The starting design is an antibody Fv set against a DeoR family transcriptional regulator from an unclassified Mesotoga, possibly just one domain of that protein. All structures and binding effects here are computed, and experiments would be needed to confirm them.

Target: MPGLTPRQQQIVEFVMKNGSITNEQCRELTKVSKATATRDLADLVEKRVLDQKGKSKKTSYYTLVSHNES

Starting design: VH: QVQLVQSGGEVKKPGASVKVSCKASGYTFTRQLLSWVRQAPGQGLEWMGWIYPYVALTKYAQKVQGRVSMTIDTHTSTANMELRSLRSDDTAVYYCAKGAKLTPNSSGLDPMNVWGQGTTVTVSS VL: DVVMTQSPLSLPVTLGQPASISCRSSQSLVNKNGINYLSWFQQRPGQSPRRLIYKASNRDSGVPDRFSGSGSGTDFTLKISRVEAEDVGVYYCMQSLDLPFTFGGGTKVEIK

The predicted pose of the binder on its target:
Amino acid sequence: MPGLTPRQQQIVEFVMKNGSITNEQCRELTKVSKATATRDLADLVEKRVLDQKGKSKKTSYYTLVSHNES
Amino acid sequence: QVQLVQSGGEVKKPGASVKVSCKASGYTFTRQLLSWVRQAPGQGLEWMGWIYPYVALTKYAQKVQGRVSMTIDTHTSTANMELRSLRSDDTAVYYCAKGAKLTPNSSGLDPMNVWGQGTTVTVSS
Amino acid sequence: DVVMTQSPLSLPVTLGQPASISCRSSQSLVNKNGINYLSWFQQRPGQSPRRLIYKASNRDSGVPDRFSGSGSGTDFTLKISRVEAEDVGVYYCMQSLDLPFTFGGGTKVEIK
């Protein structure tokens, strides 16, 4: 199981409650820079905790991964 | 059929620890929030915490923070709740309860739609 | 913590008659999308709780249609249109908007 930082735990909890999170919401939630929020979210996608949706960073949002192969 | 089957009842002395297990079947264990709730004799329900098994993310109620550990074993689809430093007021029936599947399109948490049968823990000197 | 207050604490009812249980929260349970995070549970004597209603008004699968939930914000009601003998037990509301999740104190329904 990948290790999640406290900020990443906040992000995942937010997504569980709200269905999705954007970069802007992540910044507001965790009180970090754009660069840090981008890295936190990218790491969560790399670890297969979240899926990135949308076609660009301006339209991107993140949801929980879909587990069709459970 | 969706089922949560819990371990048997236990009698413990103050200061000891107890581990209650909850074996899940009939659903995708890793994608659903699992909560622990207790009920002291003659009393109402008290939420203790939850675990999201996919990432082992836990949240504990403040009242038990520091004494509780919630863990999972994905290979056996089993959740465990360990409560340490037991006191007499920890005497209760302990329940596991699962939420609905967390999906990319879900609009929030949908907790505790299926419950285990309960595990009685008695703490007495 | 969000405080959940149920009334009445005890509710004796006659078979075939309606029953109504109130639940009030110390804070609004509505999220930004207008969804109320309020559930109702039934606990029959000697049994585990069973969820009846989620998100204030949605009946779970297999729950008889004589059970209905209503309300929004801070005030919620569970109604049983015609009480049957199997409805004896304690009913709890629970909020799941904020942690810790908190339950009402329960309403004991008995047949008189």

Numbering runs sequentially along each chain, and binder residues are marked VH or VL. In CDR-H2, VH Trp50, Tyr52 and Leu57 cover a target helix bearing Gln9, Val12, Glu13 and Met16, while VH Lys59 forms a salt bridge with its Glu13. VH Tyr54 and Arg31 hydrogen-bond to the target backbone at Arg48 and His67, respectively. CDR-H3 reaches target Met16, Lys17 and the stretch from Thr63 to Ser66.

Each mutant is made from and compared with the reference, the best design so far.

What happens with aspartate in place of VH Leu109 and glutamate in place of VL Tyr37?

Prediction: The pair is predicted to be harmful. VH Leu109 rests against target Met16 and Lys17, whereas neither acidic replacement holds a steady contact. VL Asp98 gains a salt bridge to target Lys17, which apparently cannot make up for the lost nonpolar packing.

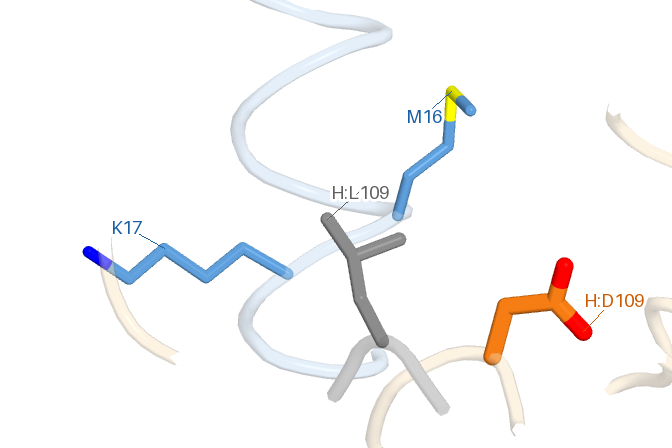
Aspartate in place of VH Leu109 near target Met16 and Lys17, with the old side chain gray, the new one orange and the target blue. Each close-up shows one of several predicted models, with close polar atoms joined by dashes; only those that persist from model to model count as bonds in the text.

What about isoleucine in place of VH Thr28 and alanine in place of VH Ser106?

Prediction: These changes are predicted to be harmless, with no clear gain. VH position 28 has no lasting target contact either way, and VH position 106 only skims target Gly19. The reference stays.

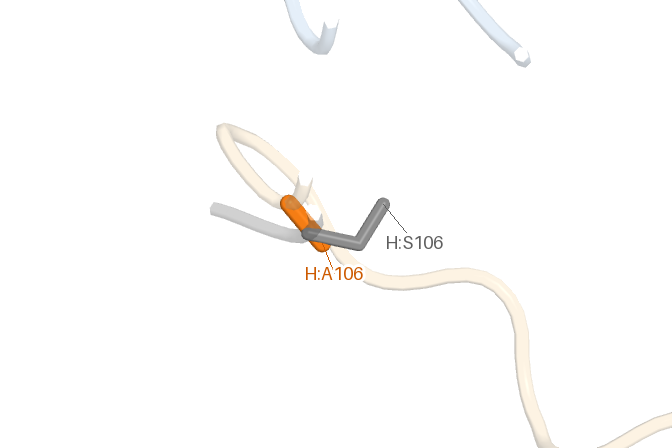
Alanine in place of VH Ser106, with no target residue close enough to draw.

How does the design take tyrosine in place of VH Leu57 and valine in place of VH Leu109?

Prediction: This mutant is predicted to destabilize the complex severely. The leucines normally cover target Gln9, Val12, Met16 and Lys17. Tyrosine may be too bulky or valine too short, but the mutant's placement is too uncertain to tell.

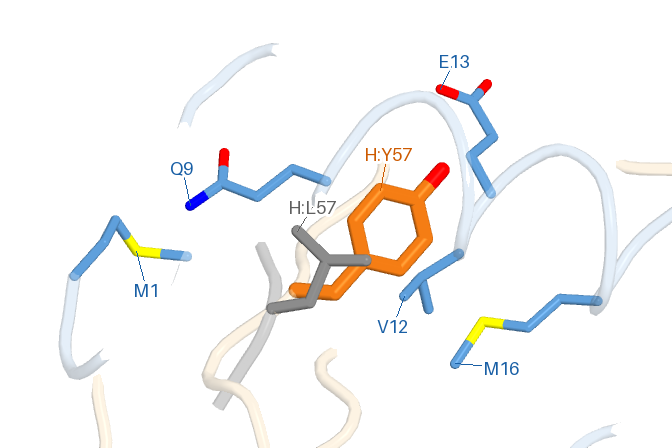
Tyrosine in place of VH Leu57, with target Gln9, Val12, Glu13 and Met16.

What follows from leucine in place of VH Tyr54 and glycine in place of VH Leu109?

Prediction: Together they are predicted to be harmful. VH Leu54 meets target Val49 but gives up the tyrosine's hydrogen bond and its packing against target Arg48, Val65 and His67. Glycine has no side chain to cover target Met16 and Lys17. Either loss could be responsible.

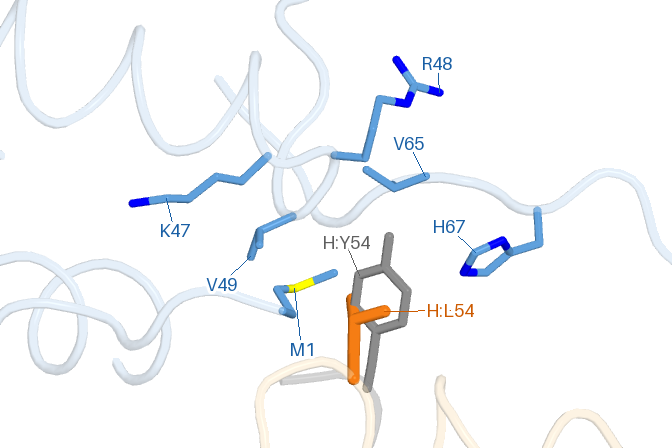
Leucine in place of VH Tyr54, with target Arg48, Val49, Val65 and His67.

And lysine in place of VH Arg31, with arginine in place of VH Leu109?

Prediction: The combination is predicted to destabilize the complex. VH Lys31 still lies against target His67, without the hydrogen bond. VH Arg109 loses target Met16 and keeps only Lys17, where a second positive charge may be unwelcome.

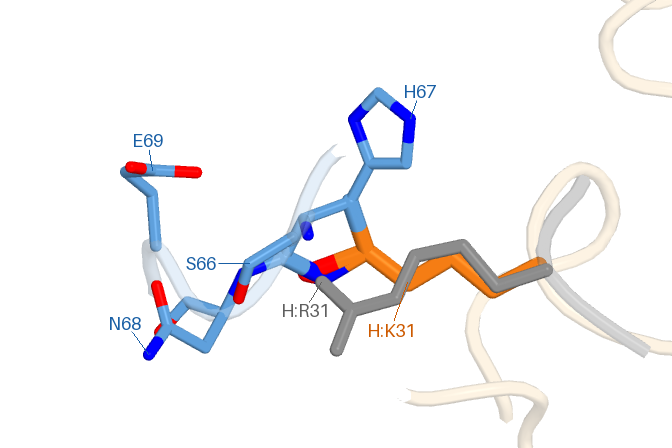
Lysine in place of VH Arg31, near target Ser66, His67 and Asn68.

What comes of phenylalanine in place of VH Arg31 and leucine in place of VL Lys32?

Prediction: This pair is predicted to be helpful, and the mutant becomes the reference. VH Phe31 keeps the packing on target His67, though not the hydrogen bond. Where the lysine hardly reached the target, VL Leu32 settles against Phe14 and Asn18, with a backbone hydrogen bond to the latter. VL Asn31 and Asn33 also bond to the target backbone at Lys17 and Asn18. A better-seated CDR-L1 is a plausible cause, although neither change is tested alone.

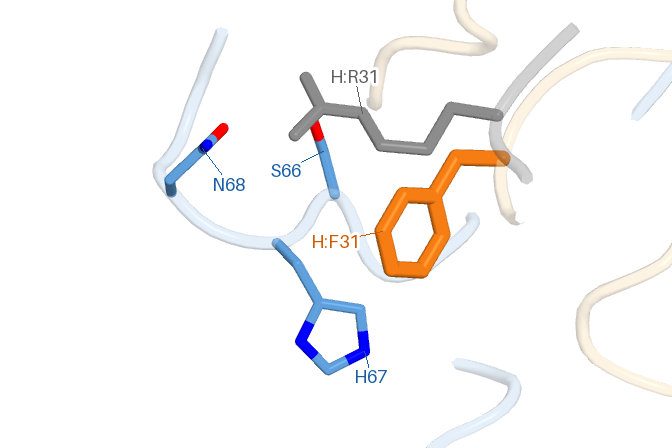
Phenylalanine in place of VH Arg31, near target Ser66, His67 and Asn68.

What is the effect of valine in place of VH Trp50 and glutamate in place of VL Asp98?

Prediction: The effect is predicted to be harmful. Either acid at VL position 98 forms a salt bridge with target Lys17. The likelier cause is the small valine, which cannot reach target Met16 as the tryptophan ring does.

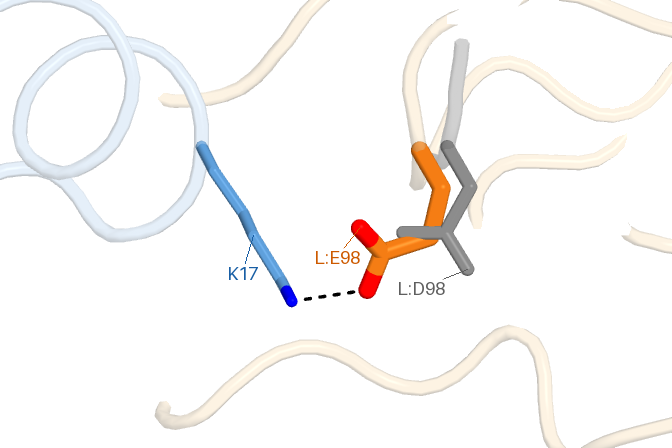
Glutamate in place of VL Asp98, beside target Lys17.

How about phenylalanine in place of both VH Tyr52 and VH Tyr54?

Prediction: Removing both hydroxyls is predicted to be harmless, and the reference stands. VH Phe52 keeps target Met16 and adds Leu64. VH Phe54 loses the hydrogen bond to target Arg48 and packs against Met1, Val49 and Val65 instead, suggesting that an aromatic ring can manage here without that bond.

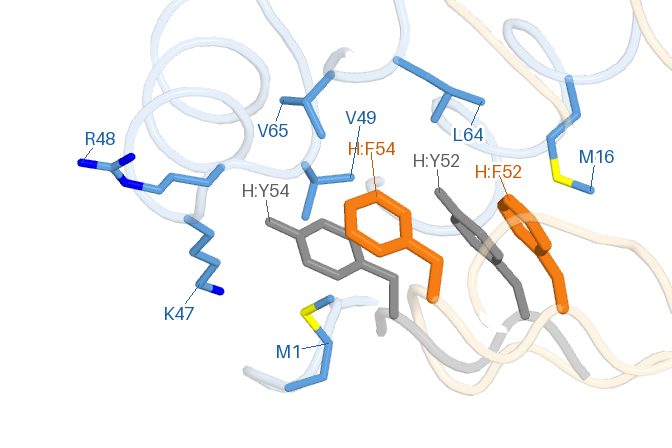
Phenylalanine in place of VH Tyr52 and Tyr54, with target Met16, Arg48, Val49, Leu64 and Val65.

What do valine in place of VH Lys101 and glutamate in place of VH Pro104 do?

Prediction: They are predicted to destabilize the complex. The binder shifts, and VH Val101 gains target Leu64 while VH Leu102 loses both that residue and Met16. VH Glu104 drops the proline's contacts with target Thr63 and Ser66. The disturbed CDR-H3 packing may explain the decline.

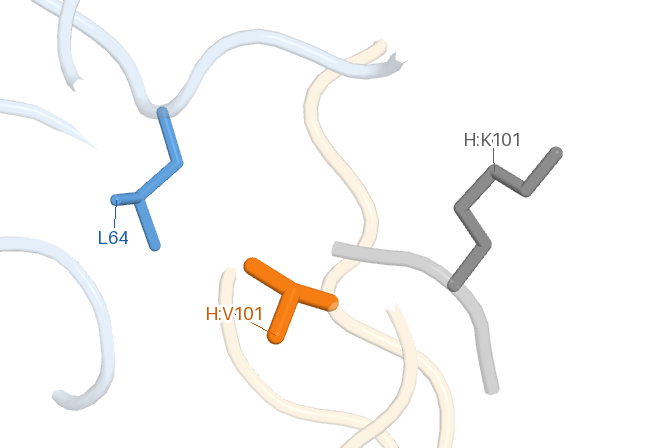
Valine in place of VH Lys101 near target Leu64, with the old binder laid onto the new pose.

What happens with threonine in place of VH Tyr54 and methionine in place of VH Val55?

Prediction: These changes are predicted to be very harmful. The short threonine only brushes target Arg48, losing the hydrogen bond and the His67 contact. VH Met55 keeps target Val49 but loses Leu4. The tip of CDR-H2 seems to cover this largely nonpolar patch much less well.

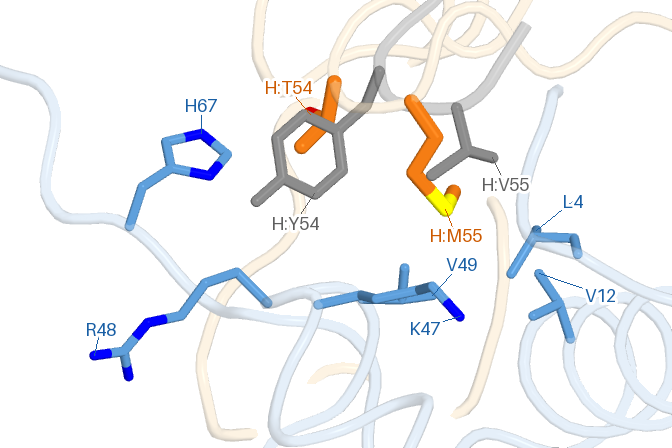
Threonine and methionine in place of VH Tyr54 and Val55, with target Leu4, Arg48, Val49 and His67.

And asparagine in place of VH Lys59, with serine in place of VH Pro104?

Prediction: The mutant is predicted to leave stability about the same, so it is not kept. VH Asn59 trades the salt bridge with target Glu13 for a hydrogen bond, and VH Ser104 lets go of target Thr63 and Ser66. Neither the charge nor the proline appears essential.

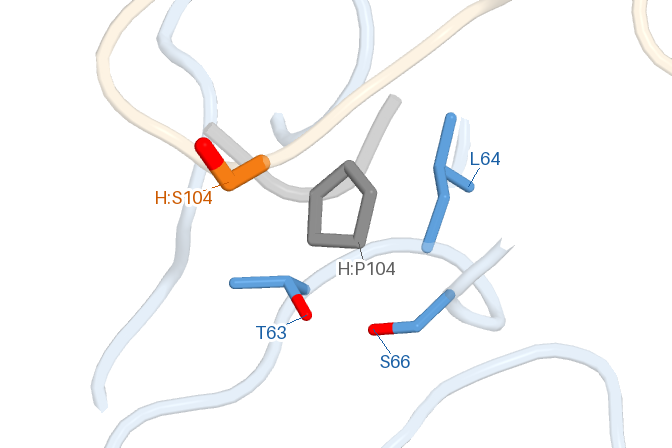
Serine in place of VH Pro104, near target Thr63, Leu64 and Ser66.

What about histidine in place of VH Gln32 and leucine in place of VL Tyr37?

Prediction: The pair is predicted to stabilize the complex, and both changes enter the reference. VH position 32 makes no steady target contact before or after, and VL Leu37, like the tyrosine, only grazes target Lys17. VH Tyr54 regains target Val65, but the contacts do not otherwise explain the gain.

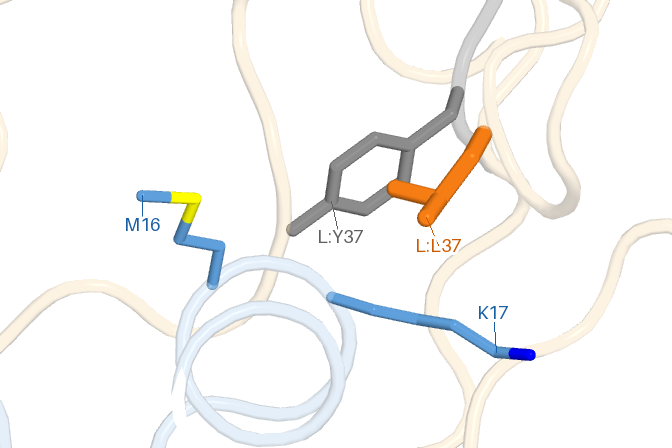
Leucine in place of VL Tyr37, near target Met16 and Lys17.

How does the design take leucine in place of VH Tyr54 and proline in place of VL Leu37?

Prediction: This mutant is predicted to be strongly harmful. VH Leu54 loses the hydrogen bond to target Arg48 and the packing on Val65 and His67. VL Asn31 and Leu32 also lose their hydrogen bonds to the target, perhaps because proline distorts CDR-L1.

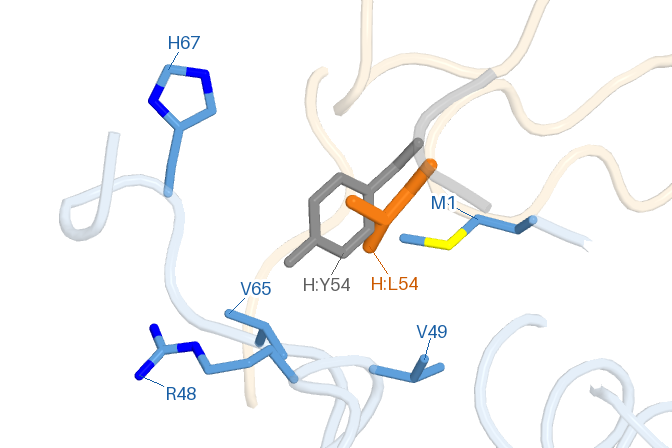
Leucine in place of VH Tyr54, with target Met1, Arg48, Val65 and His67.

What follows from isoleucine in place of VH Thr103 and aspartate in place of VH Ser107?

Prediction: The changes are predicted to be harmless but no improvement, and are not kept. Both sites stay at the fringe, near target Leu64 and Lys17 respectively. VH Leu102 and Leu109 slip off target Met16 without evident cost.

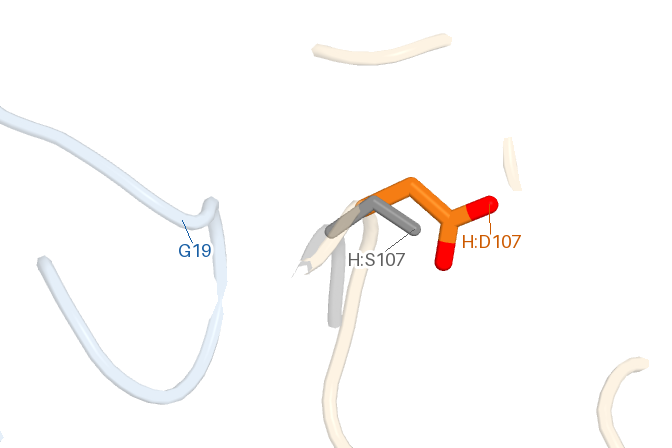
Aspartate in place of VH Ser107, near target Gly19.

What comes of histidine in place of VH Lys59 and phenylalanine in place of VL Leu99?

Prediction: Together they are predicted to be helpful, giving a new reference. VH His59 replaces the salt bridge to target Glu13 with a hydrogen bond and packing. VL Phe99 lies against target Glu13 and Lys17, where leucine scarcely reached Glu13, and the VH Thr58 backbone bonds to target Gln9. The rings probably cover the carbon-rich stems of these charged residues, though their separate contributions are unknown.

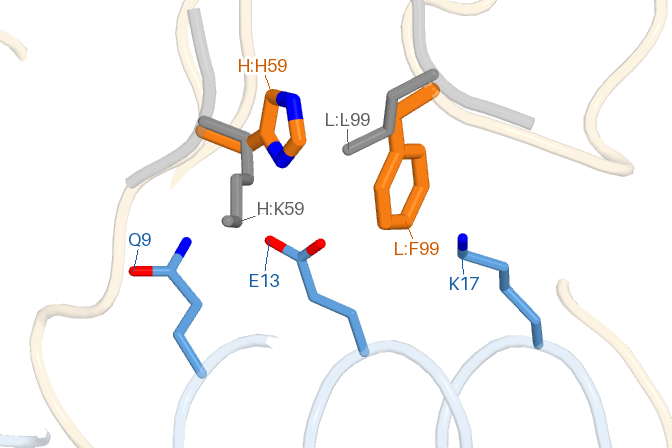
Histidine in place of VH Lys59 and phenylalanine in place of VL Leu99, with target Gln9, Glu13 and Lys17.

What do isoleucine in place of VH Leu57 and glutamate in place of VH Pro104 do?

Prediction: They are predicted to be neutral, leaving the reference in place. VH Ile57 keeps target Leu4 and Gln9 but loses Val12. VH Glu104 forms a salt bridge with target Lys53 while sitting near the like-charged Asp51, so attraction and repulsion may cancel.

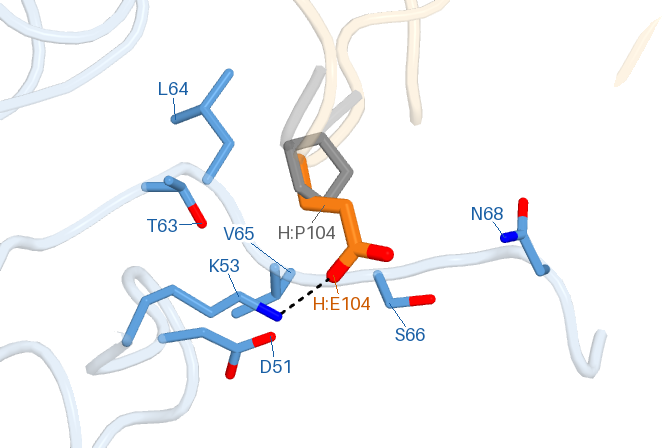
Glutamate in place of VH Pro104, with target Asp51, Lys53, Val65 and Ser66.

And valine in place of VH Leu102, with tyrosine in place of VH Gly108?

Prediction: This pair is predicted to destabilize the complex. The shorter valine keeps target Leu64 but loses Met16, as does VH Leu33. VH Tyr108 gains target Lys17 while VH Leu109 loses it, so the ring may merely displace existing packing.

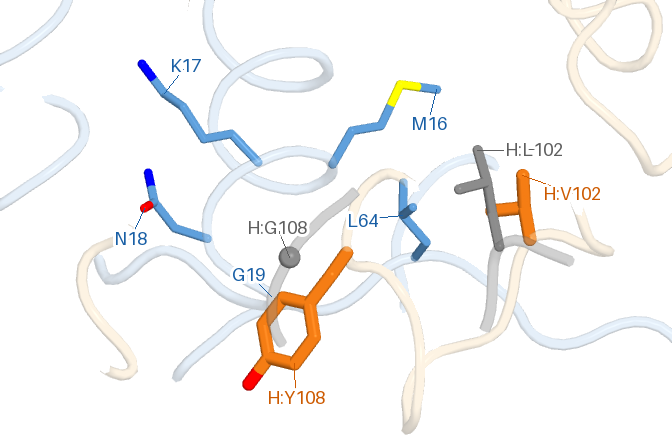
Valine in place of VH Leu102 and tyrosine in place of VH Gly108, with target Met16, Lys17 and Leu64.

The best design carries VH Phe31, His32 and His59 with VL Leu32, Leu37 and Phe99. It is predicted to bind far better than the start, with a confidently modelled interface.

Final design: VH: QVQLVQSGGEVKKPGASVKVSCKASGYTFTFHLLSWVRQAPGQGLEWMGWIYPYVALTHYAQKVQGRVSMTIDTHTSTANMELRSLRSDDTAVYYCAKGAKLTPNSSGLDPMNVWGQGTTVTVSS VL: DVVMTQSPLSLPVTLGQPASISCRSSQSLVNLNGINLLSWFQQRPGQSPRRLIYKASNRDSGVPDRFSGSGSGTDFTLKISRVEAEDVGVYYCMQSLDFPFTFGGGTKVEIK

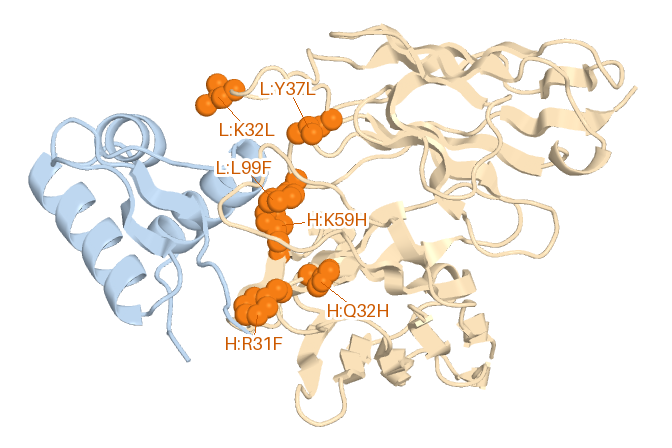
The final complex, with the target pale blue, the binder pale orange and the changed side chains as orange spheres.

The predictions favor large nonpolar side chains around target Met16: VH Trp50, an aromatic at VH 52, and leucines at VH 102 and 109. They favor an aromatic at VH 54, near target Arg48 and Val65, beside aliphatic residues at VH 55 and 57. Along the helix, the preferred design pairs VH His59 and VL Phe99 with target Glu13, VL Asp98 with Lys17, and VL Leu32 with Phe14 and Asn18, while VH Phe31 covers target His67.

Since every mutant combines changes, the warnings are inferences. The predictions argue against shrinking VH Trp50 or Leu102, removing the ring at VH 54, putting a small or charged residue at VH 109, and placing proline at VL 37.